# Mutational analysis of a minibinder against a DjlA domain-containing protein

The target was a co-chaperone DjlA N-terminal domain-containing protein from Pseudomonadota.

Target sequence: MLSIFKKKLFSDISGNAEDMPPHVSAVLCLMIEIARMDGKIDDNEINEIKDFYLDLYPGGNFSEAFQELKDWTSHKESFNPFINIINSNCSKRMKIEILSNIWNVILSDDQVDHYENSLFMQIGEMLLISKNDLENIKN

Starting minibinder: SILEELKEIAKEILDFLKDILTDMMNNNLYPPDYPYFPYSSSSDPEIQKIREIAEELYEVYNSIEDILEKLEELQ

Here is the predicted structure of the unmutated complex.
């Protein structure tokens, strides 16, 4: 199941995104889906995603990767494939950094509702990060 | 050495628990076709029991991760 999802995810990505390490693609997809929860992704959210993308993949072409993965993820409703790739490829330290940047995307629109907080905690649990560490990220 | 053997055992246990927890999440707690919450579905008694087991395994996972971190500090 997981290997089929990784293969499908990779084969569905084209252009500059095809040259990215799998965990960078998964992180970008995850952040795009979270930012999309309010309906449309605003400039503050795009800037937060861009800054973290360039930290993970210096010299990458953000505009091409963002547009391709944004279009691709419009057909996905599950975080599981992205979570599984991150768990397979990322250390605990990297996962905490990913979650910190996800939280920054949530904060960038100055509105954190119960849904966004619950989604953050769910993603953290799926990434195998303790509830205590998740609360520390939010502080 | 005994310390190196313990580090290797801890890593093997962490890999095993990661596989189990990932499988429980993908197949039971957060299946791909499951609509996400705002909160976890606790109305299904079987899912609630699976969640309780996963939470216990998750605590073991974190404890072993902490132990491995301390062992690596000993070099």
């Amino acid at each position: 199941m997981l290997s089929i999802f990784k293969k499908k995810l990779f084969s569905d990505i084209s252009g500059n995104a095809e040259d990215m390490p799998p965990h960078v693609s998964a992180v970008l997809c995850l952040m795009i889906e979270i930012a999309r929860m309010d309906g449309k992704i605003d400039d503050n959210e795009i800037n937060e995603i861009k800054d973290f993308y360039l930290d993970l993949y210096p010299g990458g072409n953000f505009s091409e990767a963002f547009q391709e993965l944004k279009d691709w993820t419009s057909h996905k409703e599950s975080f599981n494939p992205f979570i599984n790739i991150i768990n397979s490829n990322c250390s605990k330290r990297m996962k905490i950094e990913i979650l910190s940047n996800i939280w920054n995307v949530i904060l960038s629109d100055d509105q954190v509702d119960h849904y966004e907080n619950s989604l953050f905690m769910q993603i953290g649990e799926m990434l195998l990060i303790s509830k205590n560490d998740l609360e520390n990220i939010k502080n | 050495s005994i310390l190196e053997e313990l580090k290797e055992i801890a890593k093997e246990i962490l890999d095993f628990l990661k596989d189990i927890l990932t499988d429980m999440m993908n197949n039971n707690l957060y299946p791909p076709d499951y609509p996400y919450f705002p909160y976890s579905s606790s109305s299904d008694p079987e899912i609630q029991k699976i969640r309780e087991i996963a939470e216990e395994l998750y605590e073991v996972y974190n404890s072993i991760e902490d132990i491995l971190e301390k062992l690596e500090e000993l070099q």

All structures and binding changes were computed rather than measured, and reflect how a structure prediction model scored each variant's interface.

## 1. Y30F/Y61R

Y30F/Y61R was predicted to be very harmful to the starting design. Binder Tyr30 had hydrogen-bonded to target Glu125, and binder Tyr61 had rested against target Leu128. With one hydroxyl removed and a charge placed beside that leucine, the model could not position the binder reliably. Either mutation could have been responsible, and neither was kept.

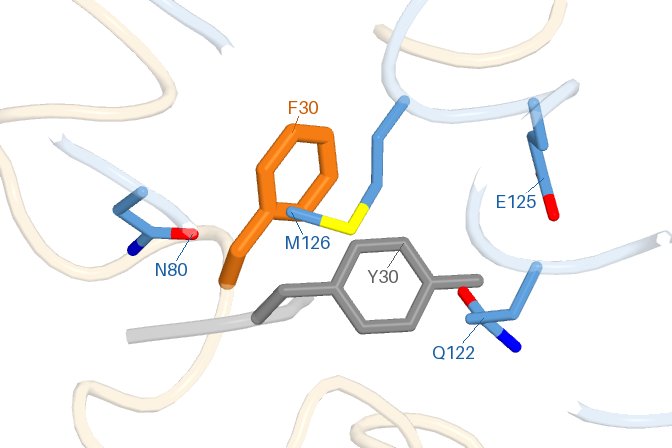
Y30F near target Asn80, Gln122, Glu125 and Met126, with the old side chain gray, the new one orange and target residues blue. Dashes in these pictures mark polar contacts in a single prediction; a bond that most other predictions lack is treated as absent in the text.

## 2. E55R

E55R was predicted to bind more tightly and became the running best. Glu55, on the binder's second helix, had sat close to the similarly charged target Glu125. Arginine formed a salt bridge there instead, which apparently outweighed its proximity to the positive target Lys131.

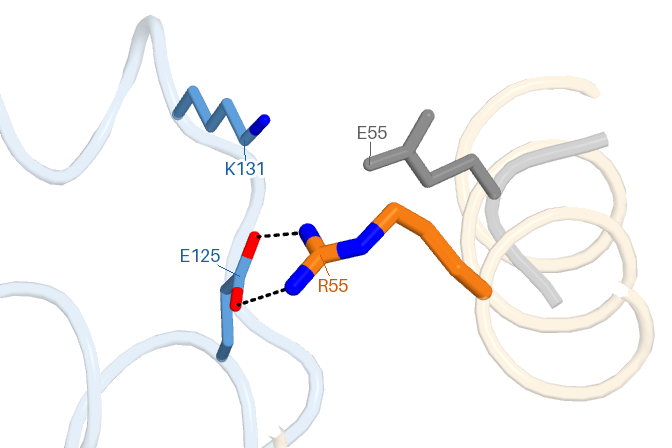
E55R beside target Glu125 and Lys131.

## 3. Y34Q/Y36M

Y34Q/Y36M was predicted to be harmless, but offered no gain and was not adopted. In the binder's loop, Tyr34 had hydrogen-bonded to target Glu125 and lain against Gln122, while binder Tyr36 met target Met37. Both replacements only grazed the target, suggesting that these rings were dispensable at this stage.

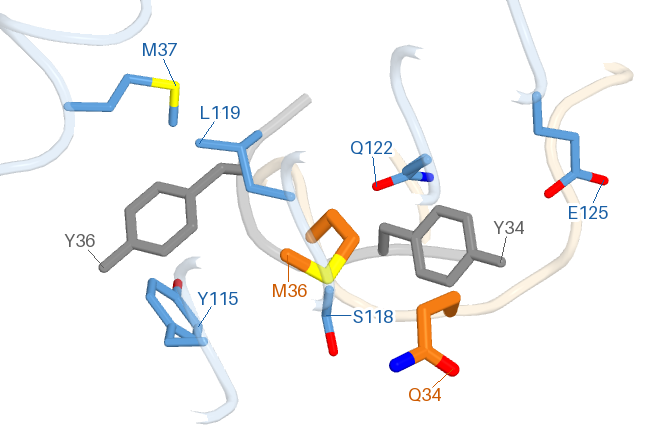
Y34Q/Y36M with target Met37, Tyr115, Gln122 and Glu125.

## 4. T22N/P31W

T22N/P31W was superior by the score and replaced the running best. On the binder's first helix, Thr22 had only brushed target Asn84, whereas asparagine packed against it and hydrogen-bonded to target Asn87. In the loop, tryptophan reached target Gln122 and Met126, where proline had made no lasting contact. Either the polar match or the broader packing surface could explain the gain.

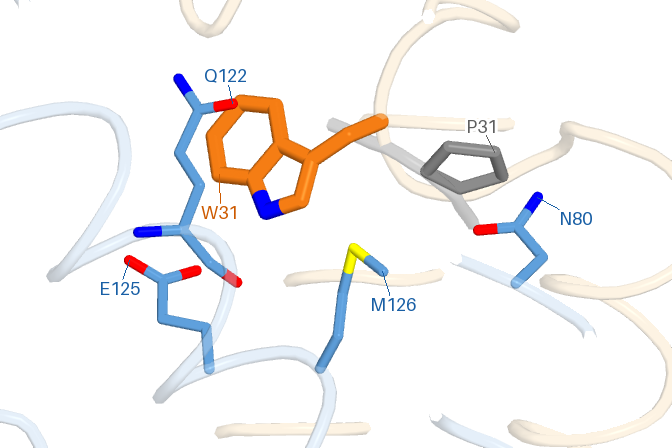
P31W among target Asn80, Gln122, Glu125 and Met126.

## 5. Y58L/E69N

By the model, Y58L/E69N was far less likely to bind, and it was discarded. Binder Tyr58 had covered target Glu125, Leu128 and Ile129 and hydrogen-bonded to the target backbone, while binder Glu69 formed a salt bridge with target Lys92. Leucine lacks the ring and hydroxyl, and asparagine the charge. No dependable binding arrangement emerged, and the two effects could not be separated.

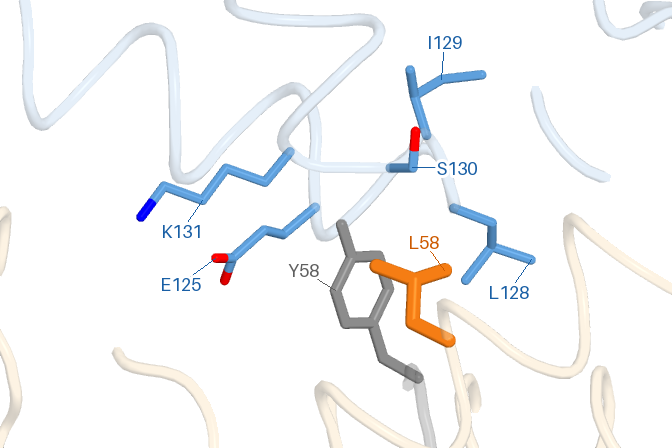
Y58L beside target Glu125 and Leu128 through Lys131.

## 6. P35G

P35G left predicted binding about level, so the running best stood. The binder's proline had only skimmed the target, and glycine made no stable contact. The binder shifted, with its Pro32 gaining packing as its Trp31 lost some, changes that may have cancelled out.

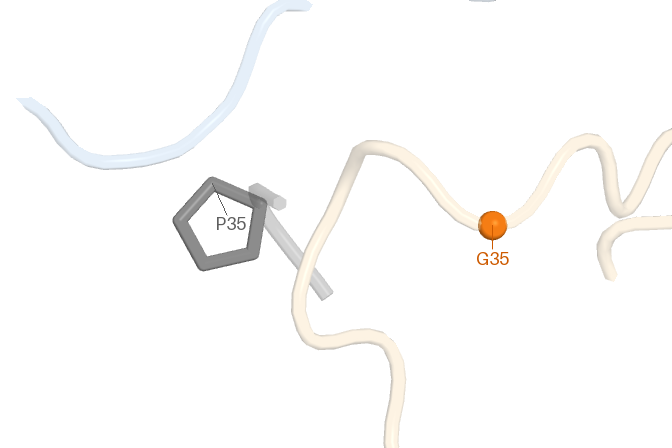
P35G, with the old binder laid onto the new pose and no target residue near enough to draw.

## 7. E65R

E65R was predicted to be severely harmful and was rejected. Glu65, on the binder's second helix, had made only glancing contact with target Lys92 and Leu128, yet the mutant could not be placed with confidence. Such light contact hardly explains the loss, although repulsion between arginine and target Lys92 is a plausible cause.

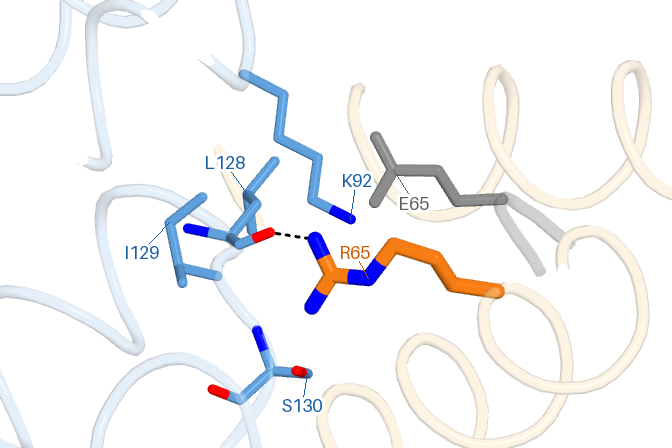
E65R near target Lys92, Leu128, Ile129 and Ser130.

## 8. K18R/N28G

K18R/N28G was predicted to be helpful and became the running best. On the binder, Arg18 kept lysine's contact with target Leu128 and also reached target Asn87, while Gly28 in the binder's loop gave up a faint contact with target Asn80. The binder repositioned, bringing its Met25 onto target Asn80 and Ile83 and letting its Tyr30 hydrogen-bond to that asparagine. Arginine's reach, glycine's flexibility or both may have allowed this fit.

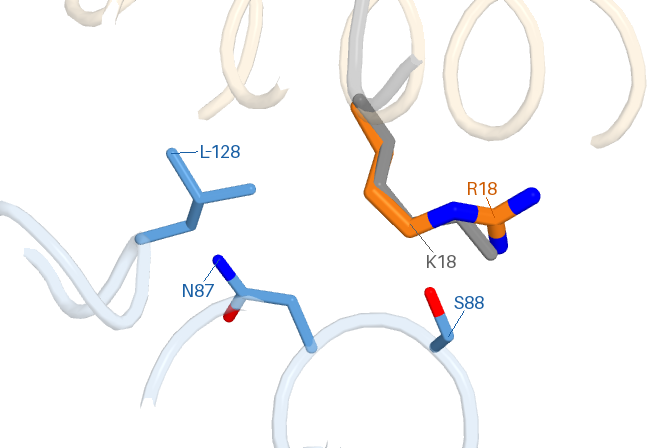
K18R beside target Asn87, Ser88 and Leu128.

## 9. N26A

N26A was predicted to bind more weakly and was not kept. Binder Asn26 had hydrogen-bonded to target Asn84, which alanine scarcely reached. Losing this pairing of amides probably accounted for the decline.

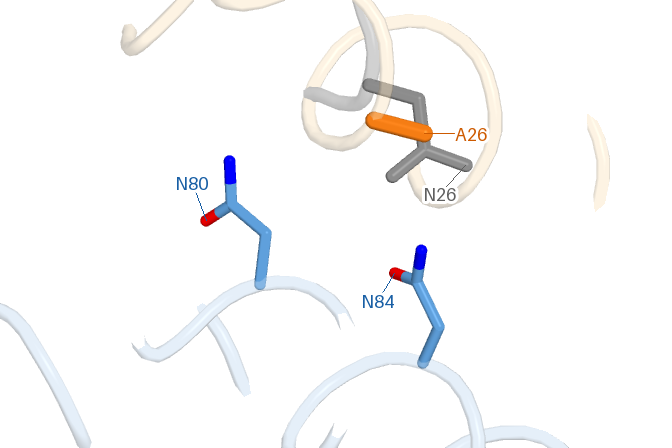
N26A opposite target Asn80 and Asn84.

## 10. R55L

R55L was inferior by the score, so arginine stayed. Leucine lost the salt bridge to target Glu125 and found no other partner. Together with E55R, this suggested that a positive charge here contributed more than mere relief from repulsion.

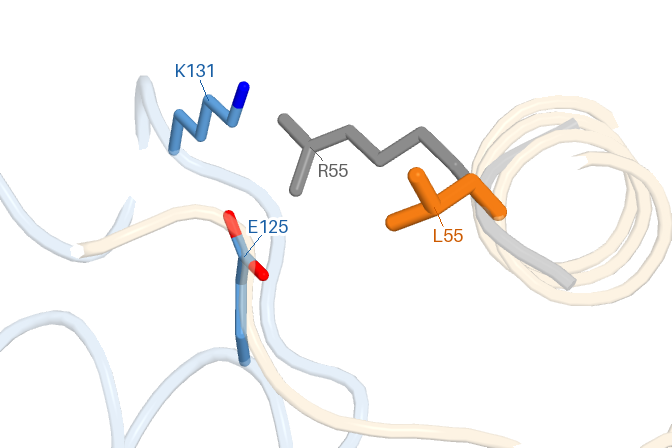
R55L near target Glu125 and Lys131.

## 11. Y39F/Q48I

The model rated Y39F/Q48I less likely to bind, and it was set aside. Binder Phe39 lay more firmly against target Gln122 than tyrosine had, while binder position 48 remained out of steady contact. These local changes did not explain the result, though the binder's Met25 and Tyr30 lost interactions with target Asn80.

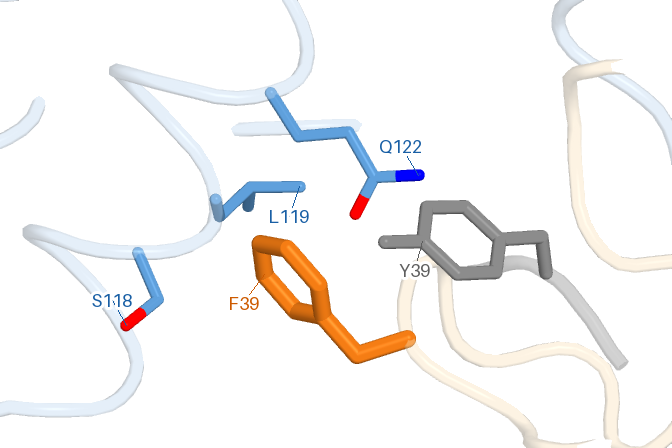
Y39F near target Ser118, Leu119 and Gln122, with the old binder laid onto the new pose.

## 12. Y36F/P38I

Y36F/P38I was predicted to be harmful and was dropped. The ring at binder position 36 moved from target Tyr115 to Ser118, and neither residue at binder position 38 engaged the target. Interactions with target Asn80 again diminished, perhaps because the loop settled differently, but neither mutation was tested alone.

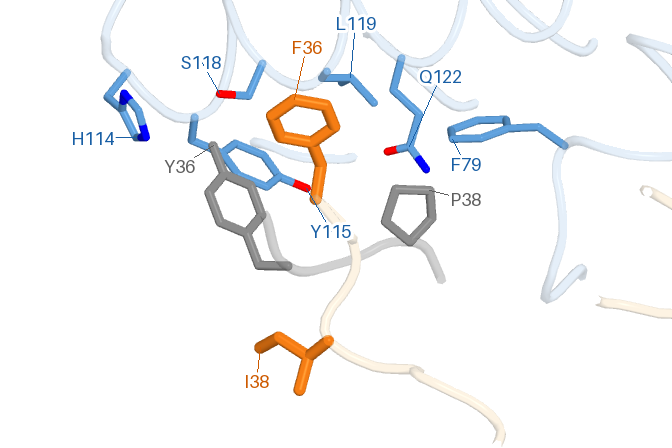
Y36F/P38I with target Phe79, Tyr115, Ser118 and Gln122.

## 13. E52A

E52A was predicted to be harmless and left the running best unchanged. Neither side chain at this site on the binder's second helix made lasting contact with the target, consistent with the neutral result.

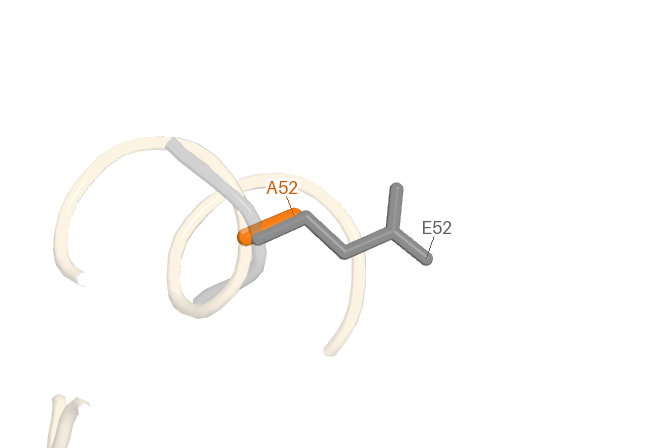
E52A, with no target residue close enough to draw.

## 14. Y30E/Y61F

Y30E/Y61F was far inferior by the score and was rejected. Binder Tyr30 had engaged target Asn80 and Met126, and binder Tyr61 had touched target Leu128; the mutant yielded no trustworthy complex. Glutamate may suit a surface bearing target Glu125 poorly, but both tyrosines changed together, as in the first design, leaving the cause unresolved.

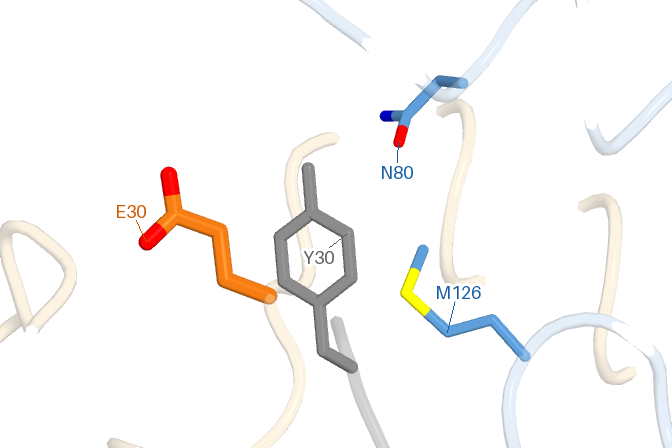
Y30E near target Asn80 and Met126, with the variant laid onto the earlier design's pose.

## 15. N22T/Y36P

Weaker binding was predicted for N22T/Y36P, which was not retained. Restoring threonine at binder position 22 removed the hydrogen bond to target Asn87, and binder Pro36 only brushed target Tyr115, where tyrosine had packed. This fitted a useful role for the binder's Asn22, although the proline could also have contributed.

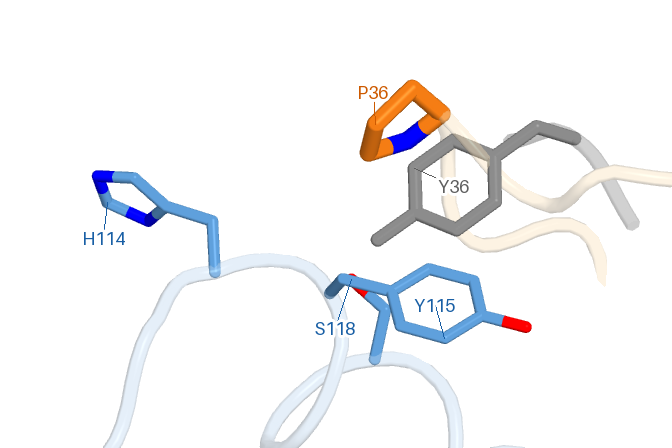
Y36P beside target His114, Tyr115 and Ser118.

## 16. M25I/E65G

M25I/E65G was much less likely to bind, by the model, and was discarded. Binder Ile25 preserved methionine's contacts with target Asn80, Ile83 and Met126, whereas binder Gly65 lost touch with target Lys92. Glycine also tends to destabilize helices. Given E65R, position 65 was the likelier cause, though this design did not isolate it.

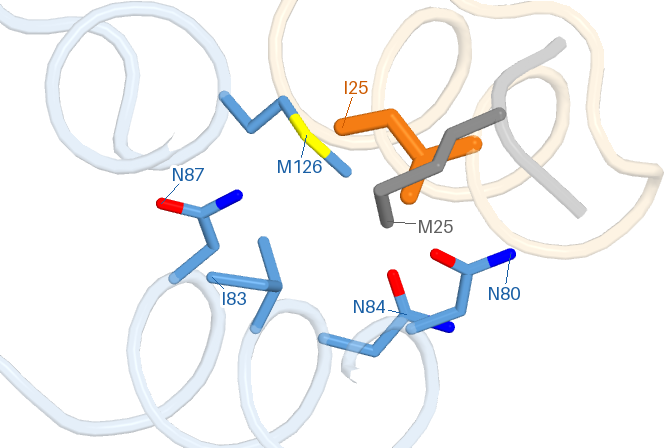
M25I among target Asn80, Ile83, Asn84, Asn87 and Met126.

## 17. N22L/Y34K

N22L/Y34K was predicted to bind far more weakly and was not adopted. Binder Leu22 packed against target Asn87 and Leu128 but could not supply asparagine's hydrogen bond. Binder Lys34 lost tyrosine's packing and its hydrogen bond to target Glu125, and the binder shifted. Glutamine had been tolerated at position 34 in an earlier background, so the ring's loss alone may not explain the outcome.

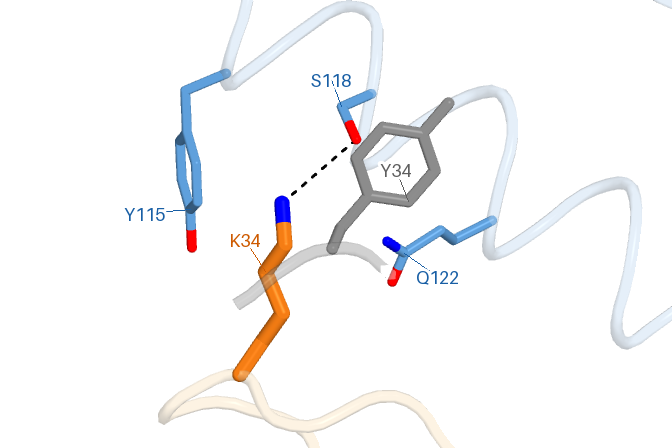
Y34K near target Tyr115, Ser118 and Gln122, with the old binder laid onto the new pose.

## What the predictions favored

The overall best was design 8, which carried K18R/T22N/N28G/P31W/E55R. Its interface was confidently modelled, and it was far superior to the start by the score.

Final sequence: SILEELKEIAKEILDFLRDILNDMMNNGLYWPDYPYFPYSSSSDPEIQKIREIARELYEVYNSIEDILEKLEELQ

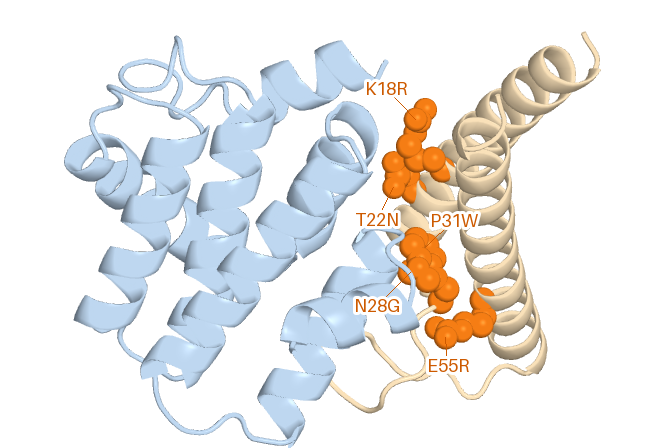
The final complex, with the target pale blue, the binder pale orange and side chains that differ from the start as orange spheres.

On the binder's first helix, the predictions favored amides at positions 22 and 26, facing target Asn84 and Asn87, and retained a hydrophobic Met25 against target Ile83 and Met126. The binder's loop laid aromatic Tyr30, Trp31 and Tyr34 around target Glu125 and Met126. Binder Arg18, Leu21, Tyr58 and Tyr61 surrounded target Leu128. On the second helix, the favored charges were complementary: binder Arg55 opposite target Glu125, and binder Glu65 near target Lys92.

Single mutations argued most directly against alanine at binder position 26, glutamate or leucine at 55, and arginine at 65. With less certainty about the individual residues, paired mutations also argued against replacing the binder's Asn22, Tyr30, Tyr58 or Tyr61, or placing glycine at position 65.